Scientist: The target is a KOW domain-containing protein from Bacteroidales: MATAKFKTNDRVTIVSNSLQPQYKGKVGKIKKVYASFSDNDAEEREFFYRVEVDNTVLKGIACDSDLQPA

The starting nanobody, numbered sequentially along its chain, is: QVQLVESGGGLVQAGGSLRLSCAASGRGVYPIRMGWFRQAPGKERDIVAAIGMLTDSIYYADSVKGRFTISRDNAKNTVYLQMNSLKPEDTAVYYCNAEAISLELDRVTESWGQGTQVTVSS

Structure prediction before any mutation:
Amino acid sequence: MATAKFKTNDRVTIVSNSLQPQYKGKVGKIKKVYASFSDNDAEEREFFYRVEVDNTVLKGIACDSDLQPA
Amino acid sequence: QVQLVESGGGLVQAGGSLRLSCAASGRGVYPIRMGWFRQAPGKERDIVAAIGMLTDSIYYADSVKGRFTISRDNAKNTVYLQMNSLKPEDTAVYYCNAEAISLELDRVTESWGQGTQVTVSS
Repeated sequence: MATAKFKTNDRVTIVSNSLQPQYKGKVGKIKKVYASFSDNDAEEREFFYRVEVDNTVLKGIACDSDLQPA
Repeated sequence: QVQLVESGGGLVQAGGSLRLSCAASGRGVYPIRMGWFRQAPGKERDIVAAIGMLTDSIYYADSVKGRFTISRDNAKNTVYLQMNSLKPEDTAVYYCNAEAISLELDRVTESWGQGTQVTVSS
């Protein structure tokens, strides 16, 4: 069973953010973790995140490849 | 809620092509995965293809690999299924499916389109 790469309150570096490119390279914090449905056996569950930088929750949703450990 | 608008079905001769579209809309929703399932009479609804809207993940059922191509346009929250080399066995109702994060509900939700008939004659 797949588990999320990041958990709430983890500090992360933003590797990419096409909606708000000014945050690339900034350190943020995981605000919320979401998991995709896994209703068929064809695909593994994927995880998604809301990220906060300096008390501002960023627009949009990040996936694993948008982030790395800080 | 996520609303799904699908189009592109119809009747086509074997060996022909069709292109399906599905556009997702809704305030405060972020599609994370979209795709198509199909259901032939007397059968269960089966996955055909899916694409991650935020990842580059793509899935195809074995029965359609090499013939169908799924793609996306994130500016329009729309996915496309290009169906080539169609066979009579591809005849089914095709349903768009979307998983989206709802900010209001603070969770992932699932939505289905109304279905579009694809009929492939021999």

All structures and binding effects here are computed predictions, not measurements.

What happens when the binder takes I32→Q, R33→I and E110→M together?

Colleague: That mutant is predicted to be severely damaging. Originally, binder I32 rests against target S36 and F48, binder R33 forms salt bridges with target E43 and E46, and binder E110 touches target F37. The mutant has no reliable modelled placement, and no single mutation can be blamed. The starting design remains the incumbent.

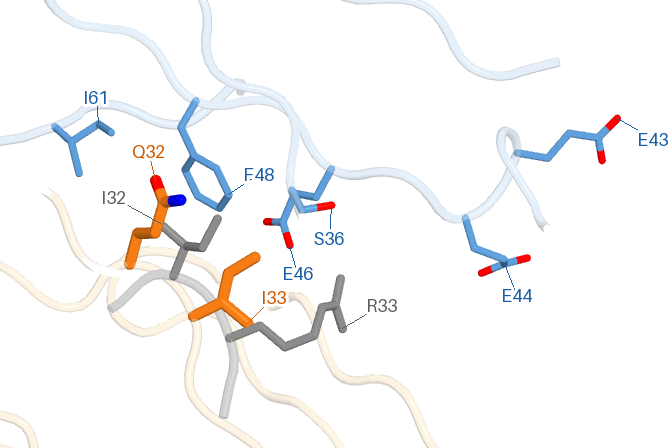
Binder R33→I and I32→Q near target S36, E43, E46 and F48, with old side chains gray, new ones orange and target residues blue. Dashes in these pictures mark polar contacts in a single prediction; the text goes by what most predictions agree on, which may be fewer bonds.

Scientist: What about D56→G in CDR2?

Colleague: It is predicted to be neutral. Neither aspartate nor glycine makes lasting contact with the target, which probably explains the indifference. The incumbent stays.

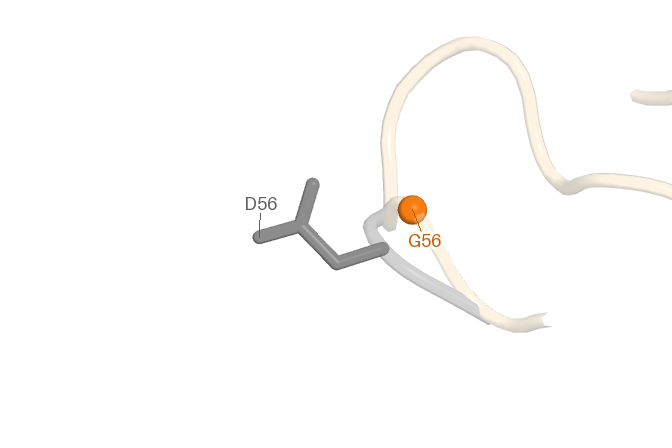
Binder D56→G, with no target residue close enough to draw.

Scientist: And S57→T next door?

Colleague: The prediction is that it is tolerated, without displacing the incumbent. Threonine keeps serine's hydroxyl and its hydrogen bond to target E46, and adds packing against that residue. Binder R33 also gains packing against target E43, but these additions bring no clear advantage.

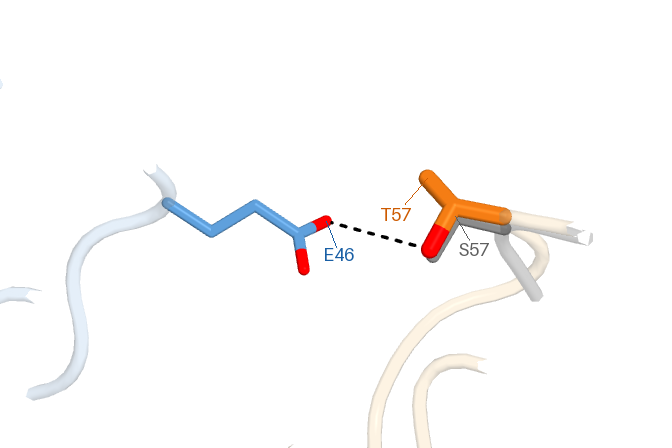
Binder S57→T beside target E46.

Scientist: How does E99→Q in CDR3 fare?

Colleague: This mutant is predicted to bind more tightly and becomes the incumbent. Both residues lie against target F37 and hydrogen-bond to its backbone, so the contacts don't explain the gain. Plausibly, the amide preserves that bond while shedding a negative charge near an acidic target loop.

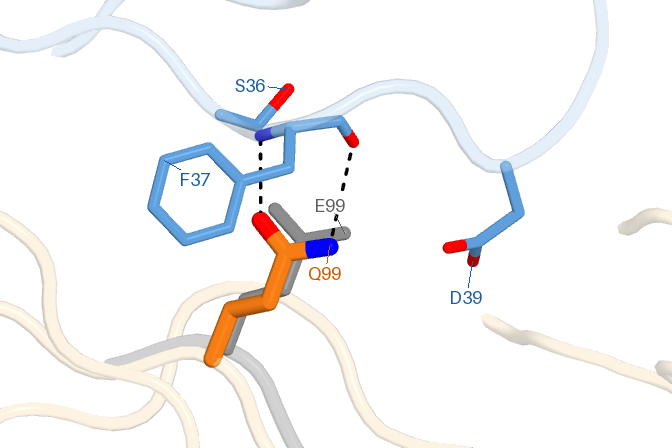
Binder E99→Q with target S36, F37 and D39.

Scientist: With Q99 carried forward, what does L54→E do?

Colleague: It is predicted to be deleterious. In CDR2, leucine sits against target F48 and I61. Glutamate keeps F48 but trades I61 for C63 and approaches target D66. Target F48 also loses binder T55 and gains binder I101. A carboxylate probably suits neither the hydrophobic patch nor the nearby aspartate, and the incumbent is unchanged.

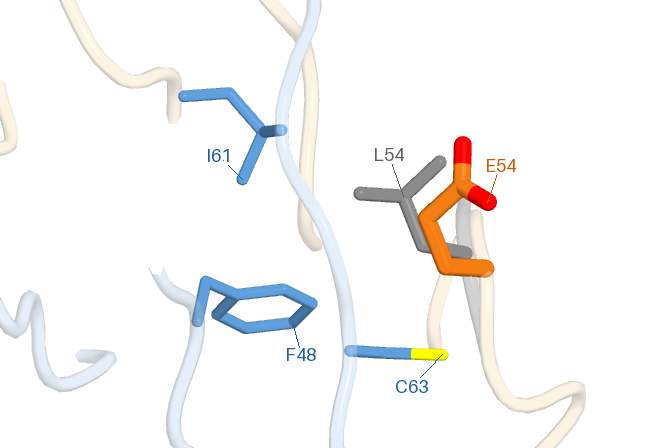
Binder L54→E with target F48, I61 and C63.

Scientist: What if I101→V shortens that CDR3 side chain?

Colleague: Valine is predicted to be tolerated. It reaches target Y34 and I61 just as isoleucine does, so the extra carbon seems dispensable. With no clear gain, I101 stays.

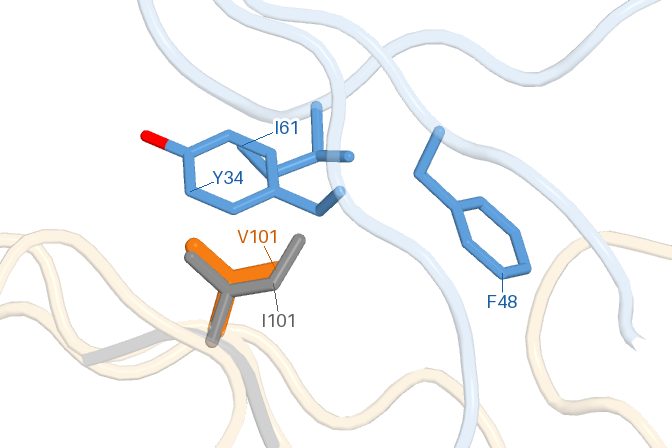
Binder I101→V with target Y34, F48 and I61.

Scientist: And I32→F in CDR1?

Colleague: Predicted binding is far weaker, so isoleucine stays. Phenylalanine still meets target S36 and F48, while binder I101 gains target F48 and binder T55 stops packing against target E46. Those shifts hardly explain so large a drop; the rigid ring may fit poorly in a space suited to isoleucine.

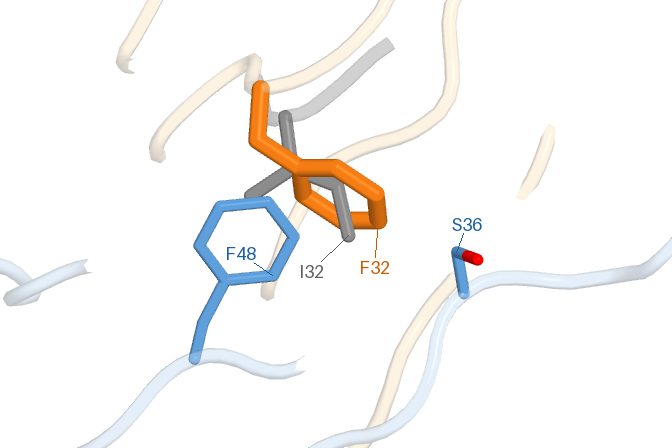
Binder I32→F with target S36 and F48.

Scientist: What comes of I58→H in CDR2?

Colleague: The predicted effect is neutral, and the incumbent holds. Neither side chain consistently engages the target, so the added polarity probably matters little to the interface.

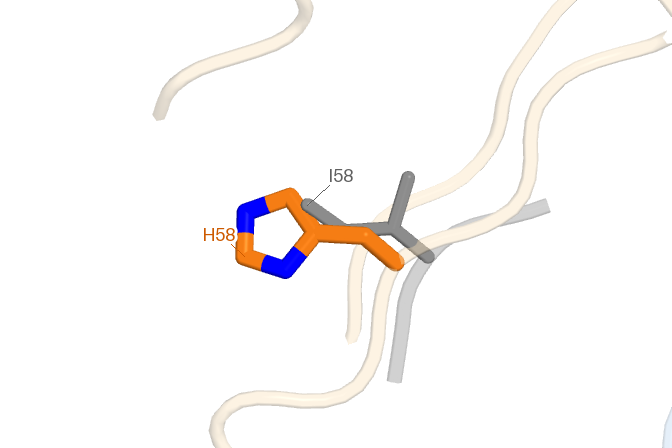
Binder I58→H, with no target residue within drawing range.

Scientist: Suppose I32→V, Y59→G and D106→G come together.

Colleague: The combination is predicted to be highly deleterious and is dropped. Binder V32 keeps target F48 but loses S36, and binder G59 gives up a faint contact with target E43. In CDR3, G106 retains a backbone hydrogen bond to target K32, but loses aspartate's salt bridge to it and hydrogen bond to target Y34. Binder T55 also loses packing against target E46 and F48. Every mutation trims a side chain, and their effects can't be separated.

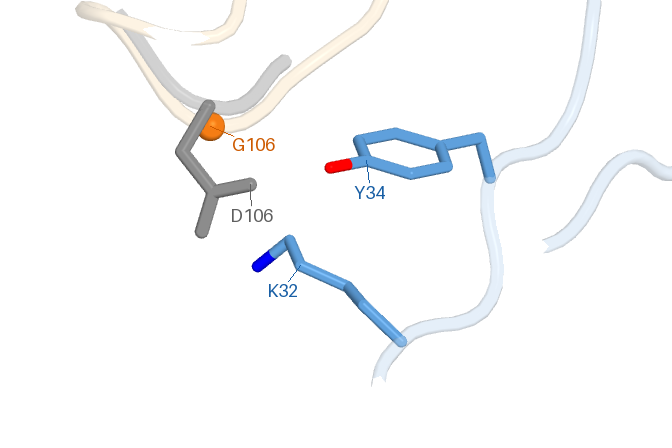
Binder D106→G with target K32 and Y34.

Scientist: How about I32→T, S57→T and D106→L?

Colleague: This mutant is predicted to bind much more weakly, leaving the incumbent in place. Its position on the target is too uncertain to assign contacts. Since S57→T alone is tolerated, suspicion falls on putting polar T32 where isoleucine meets target F48, or on removing the charge that pairs with target K32.

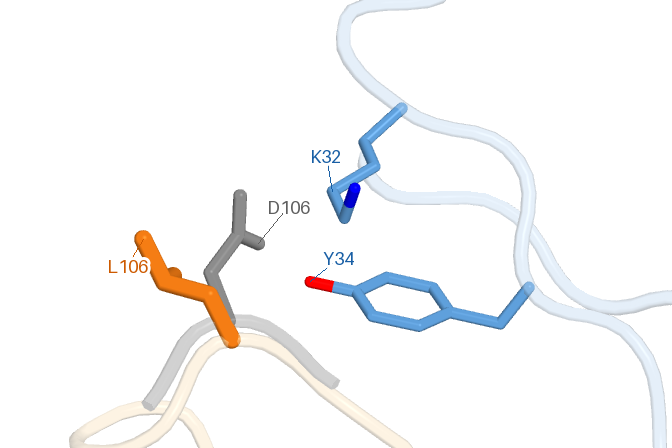
Binder D106→L with target K32 and Y34.

Scientist: What does I32→L do by itself?

Colleague: It is predicted to be damaging and isn't kept. Leucine holds on to target F48 but loses S36, and binder L103 parts from target R50. Leucine and isoleucine are hydrophobic isomers, which suggests that this position is sensitive to shape, including where the side chain branches.

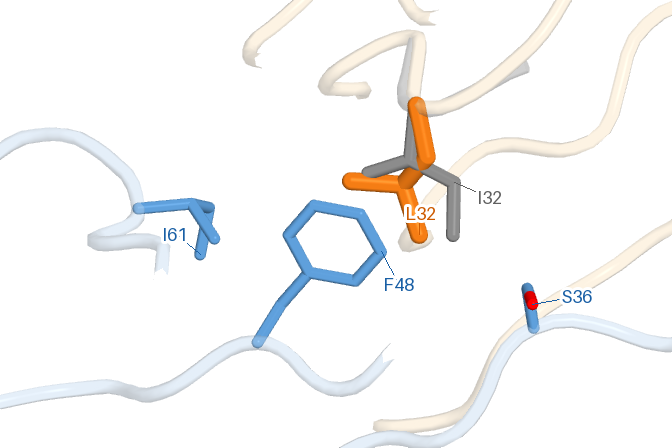
Binder I32→L with target S36, F48 and I61.

Scientist: And T55→V with Y59→K and Q99→Y?

Colleague: Together they are predicted to be deleterious, so none is adopted. Binder V55 touches target F48 and C63, but lacks threonine's hydroxyl for bonding to target E46. Binder K59 only grazes target E43, like the tyrosine before it. Binder Y99 loses the hydrogen bond to target F37 and merely brushes that residue, which also loses binder V108 and E110. The missing hydrogen bonds are plausible causes, though neither is isolated.

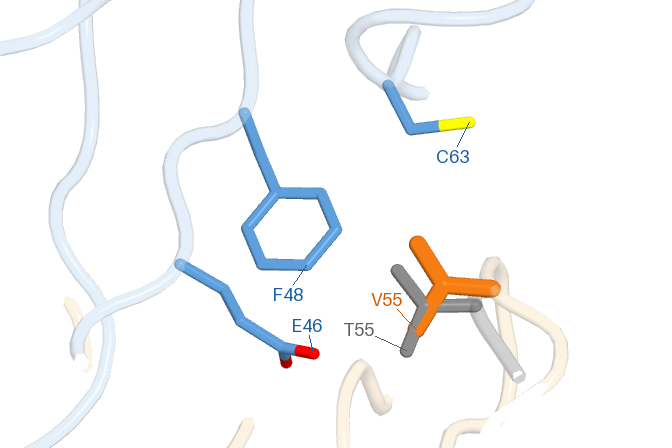
Binder T55→V with target E46, F48 and C63.

Scientist: Where do I58→K, Y59→S and I101→L lead?

Colleague: To weaker predicted binding, so the incumbent stands. Binder K58 skims target E43, binder S59 settles against it, and binder L101 adds target R50 to Y34 and I61. Binder I32 gains target I61, and binder R33 forms a salt bridge with target D41. However, binder S57 loses its hydrogen bond to target E46, and binder T55 its packing against target E46 and F48. That CDR2 grip may matter more than the new contacts.

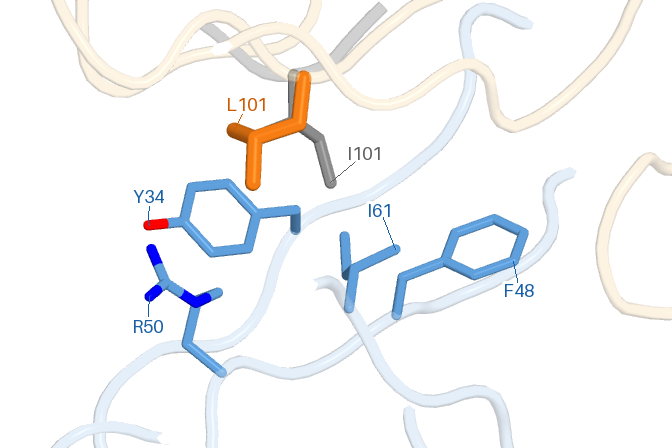
Binder I101→L with target Y34, F48, R50 and I61.

Scientist: What is the effect of D106→I alone?

Colleague: The mutation is predicted to be damaging. Isoleucine leans on target K32, but the salt bridge and backbone hydrogen bond to it vanish, as does the hydrogen bond to target Y34. Nonpolar contact apparently cannot replace that polar network, and D106 stays.

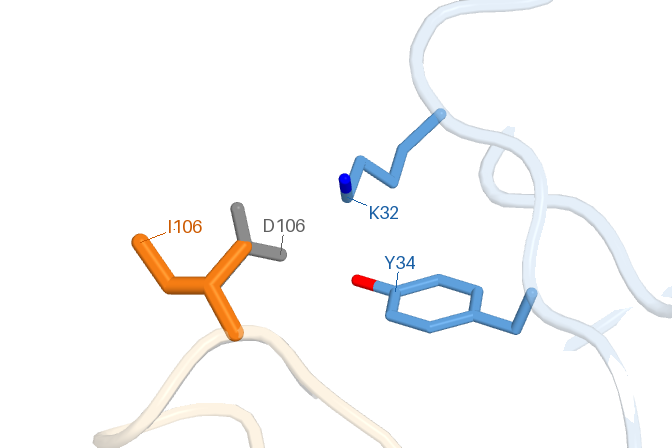
Binder D106→I with target K32 and Y34.

Scientist: And R33→L in CDR1?

Colleague: That mutant is expected to bind more weakly. Arginine forms a salt bridge with target E43, whereas leucine only lies against it. The lost charge pairing probably outweighs the packing that binder D106 gains with target K32. The incumbent keeps R33.

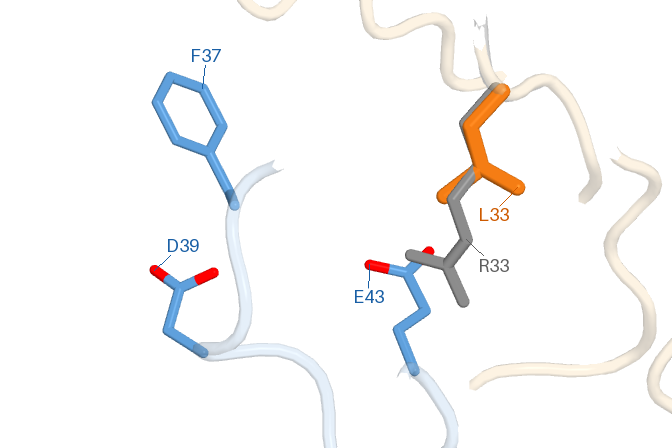
Binder R33→L with target F37, D39 and E43.

Scientist: What about Y30→F, L54→M and S57→T?

Colleague: The set is predicted to be advantageous and joins Q99 in the new incumbent. In CDR1, F30 covers target G60 and I61 without needing tyrosine's hydroxyl. Binder M54, flexible and still hydrophobic, keeps target F48 and I61 and extends to A62. Binder T57 retains the hydrogen bond to target E46 and adds packing there, while binder I101 gains target F48. S57→T alone is neutral in the starting design, so the other mutations or the combination may be responsible.

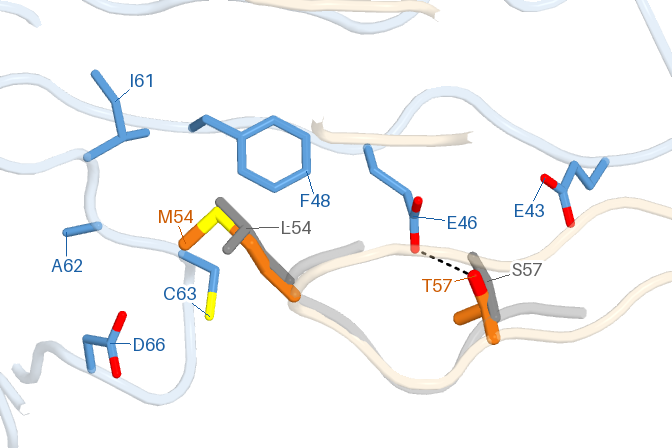
Binder L54→M and S57→T with target E46, F48, I61 and A62.

Scientist: From there, how do M54→F, D106→Y and E110→F fare?

Colleague: They are predicted to be strongly deleterious, and the incumbent remains. Binder F54 keeps target F48 but exchanges I61 and A62 for C63, and binder T55 loses target F48. Binder Y106 simply rests on target K32, without the polar bonds to it or to target Y34. Binder F110 still meets target F37, and binder R33 gains a salt bridge with target D39. Losing D106 probably contributes, given D106→I, but its share is unknown.

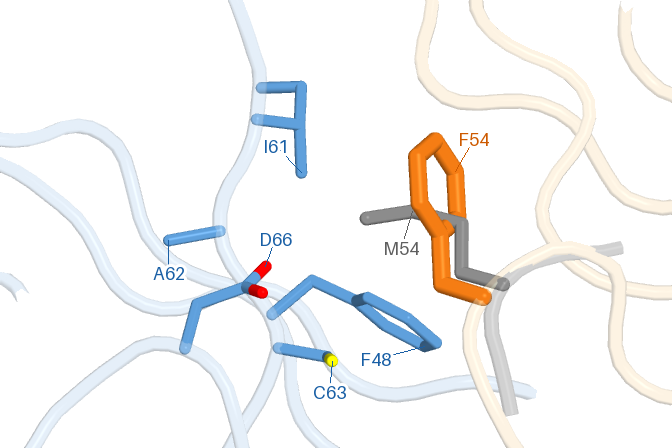
Binder M54→F with target F48, I61, A62, C63 and D66.

Scientist: Which design is best overall?

Colleague: The one carrying Y30→F, L54→M, S57→T and E99→Q. It has a confidently modelled interface and is predicted to bind far more tightly than the start: QVQLVESGGGLVQAGGSLRLSCAASGRGVFPIRMGWFRQAPGKERDIVAAIGMMTDTIYYADSVKGRFTISRDNAKNTVYLQMNSLKPEDTAVYYCNAQAISLELDRVTESWGQGTQVTVSS

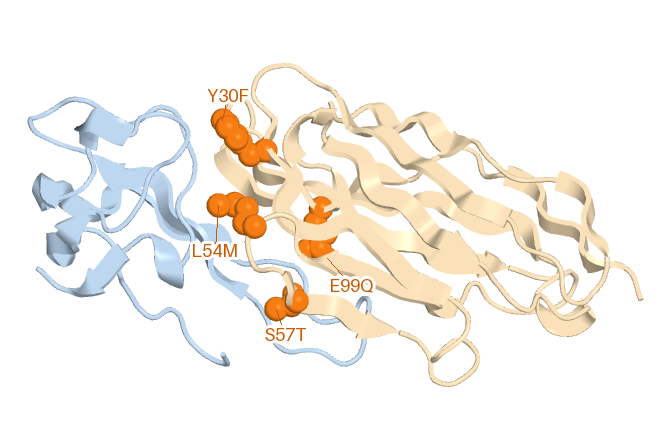
The final complex, with the target pale blue, the binder pale orange and side chains that differ from the start as orange spheres.

Scientist: So what does this target want from a binder?

Colleague: The predictions favor a hydrophobic center with specific polar partners around it. Binder F30, I32, M54 and I101 cover the patch around target F48 and I61, with isoleucine preferred at 32 and valine also acceptable at 101. Binder R33 supplies positive charge for target E43 and E46, and hydroxyls at binder 55 and 57 bond to E46. Binder Q99 offers a neutral amide to the backbone of target F37, while binder D106 gives target K32 and Y34 a carboxylate. Binder positions 56 and 58 appear more permissive.

The predictions argue against reshaping binder I32, putting an acid at 54, or trading the charges at 33 and 106 for hydrophobic side chains. They also suggest avoiding combinations that add contacts at the expense of the hydrogen bonds to target E46.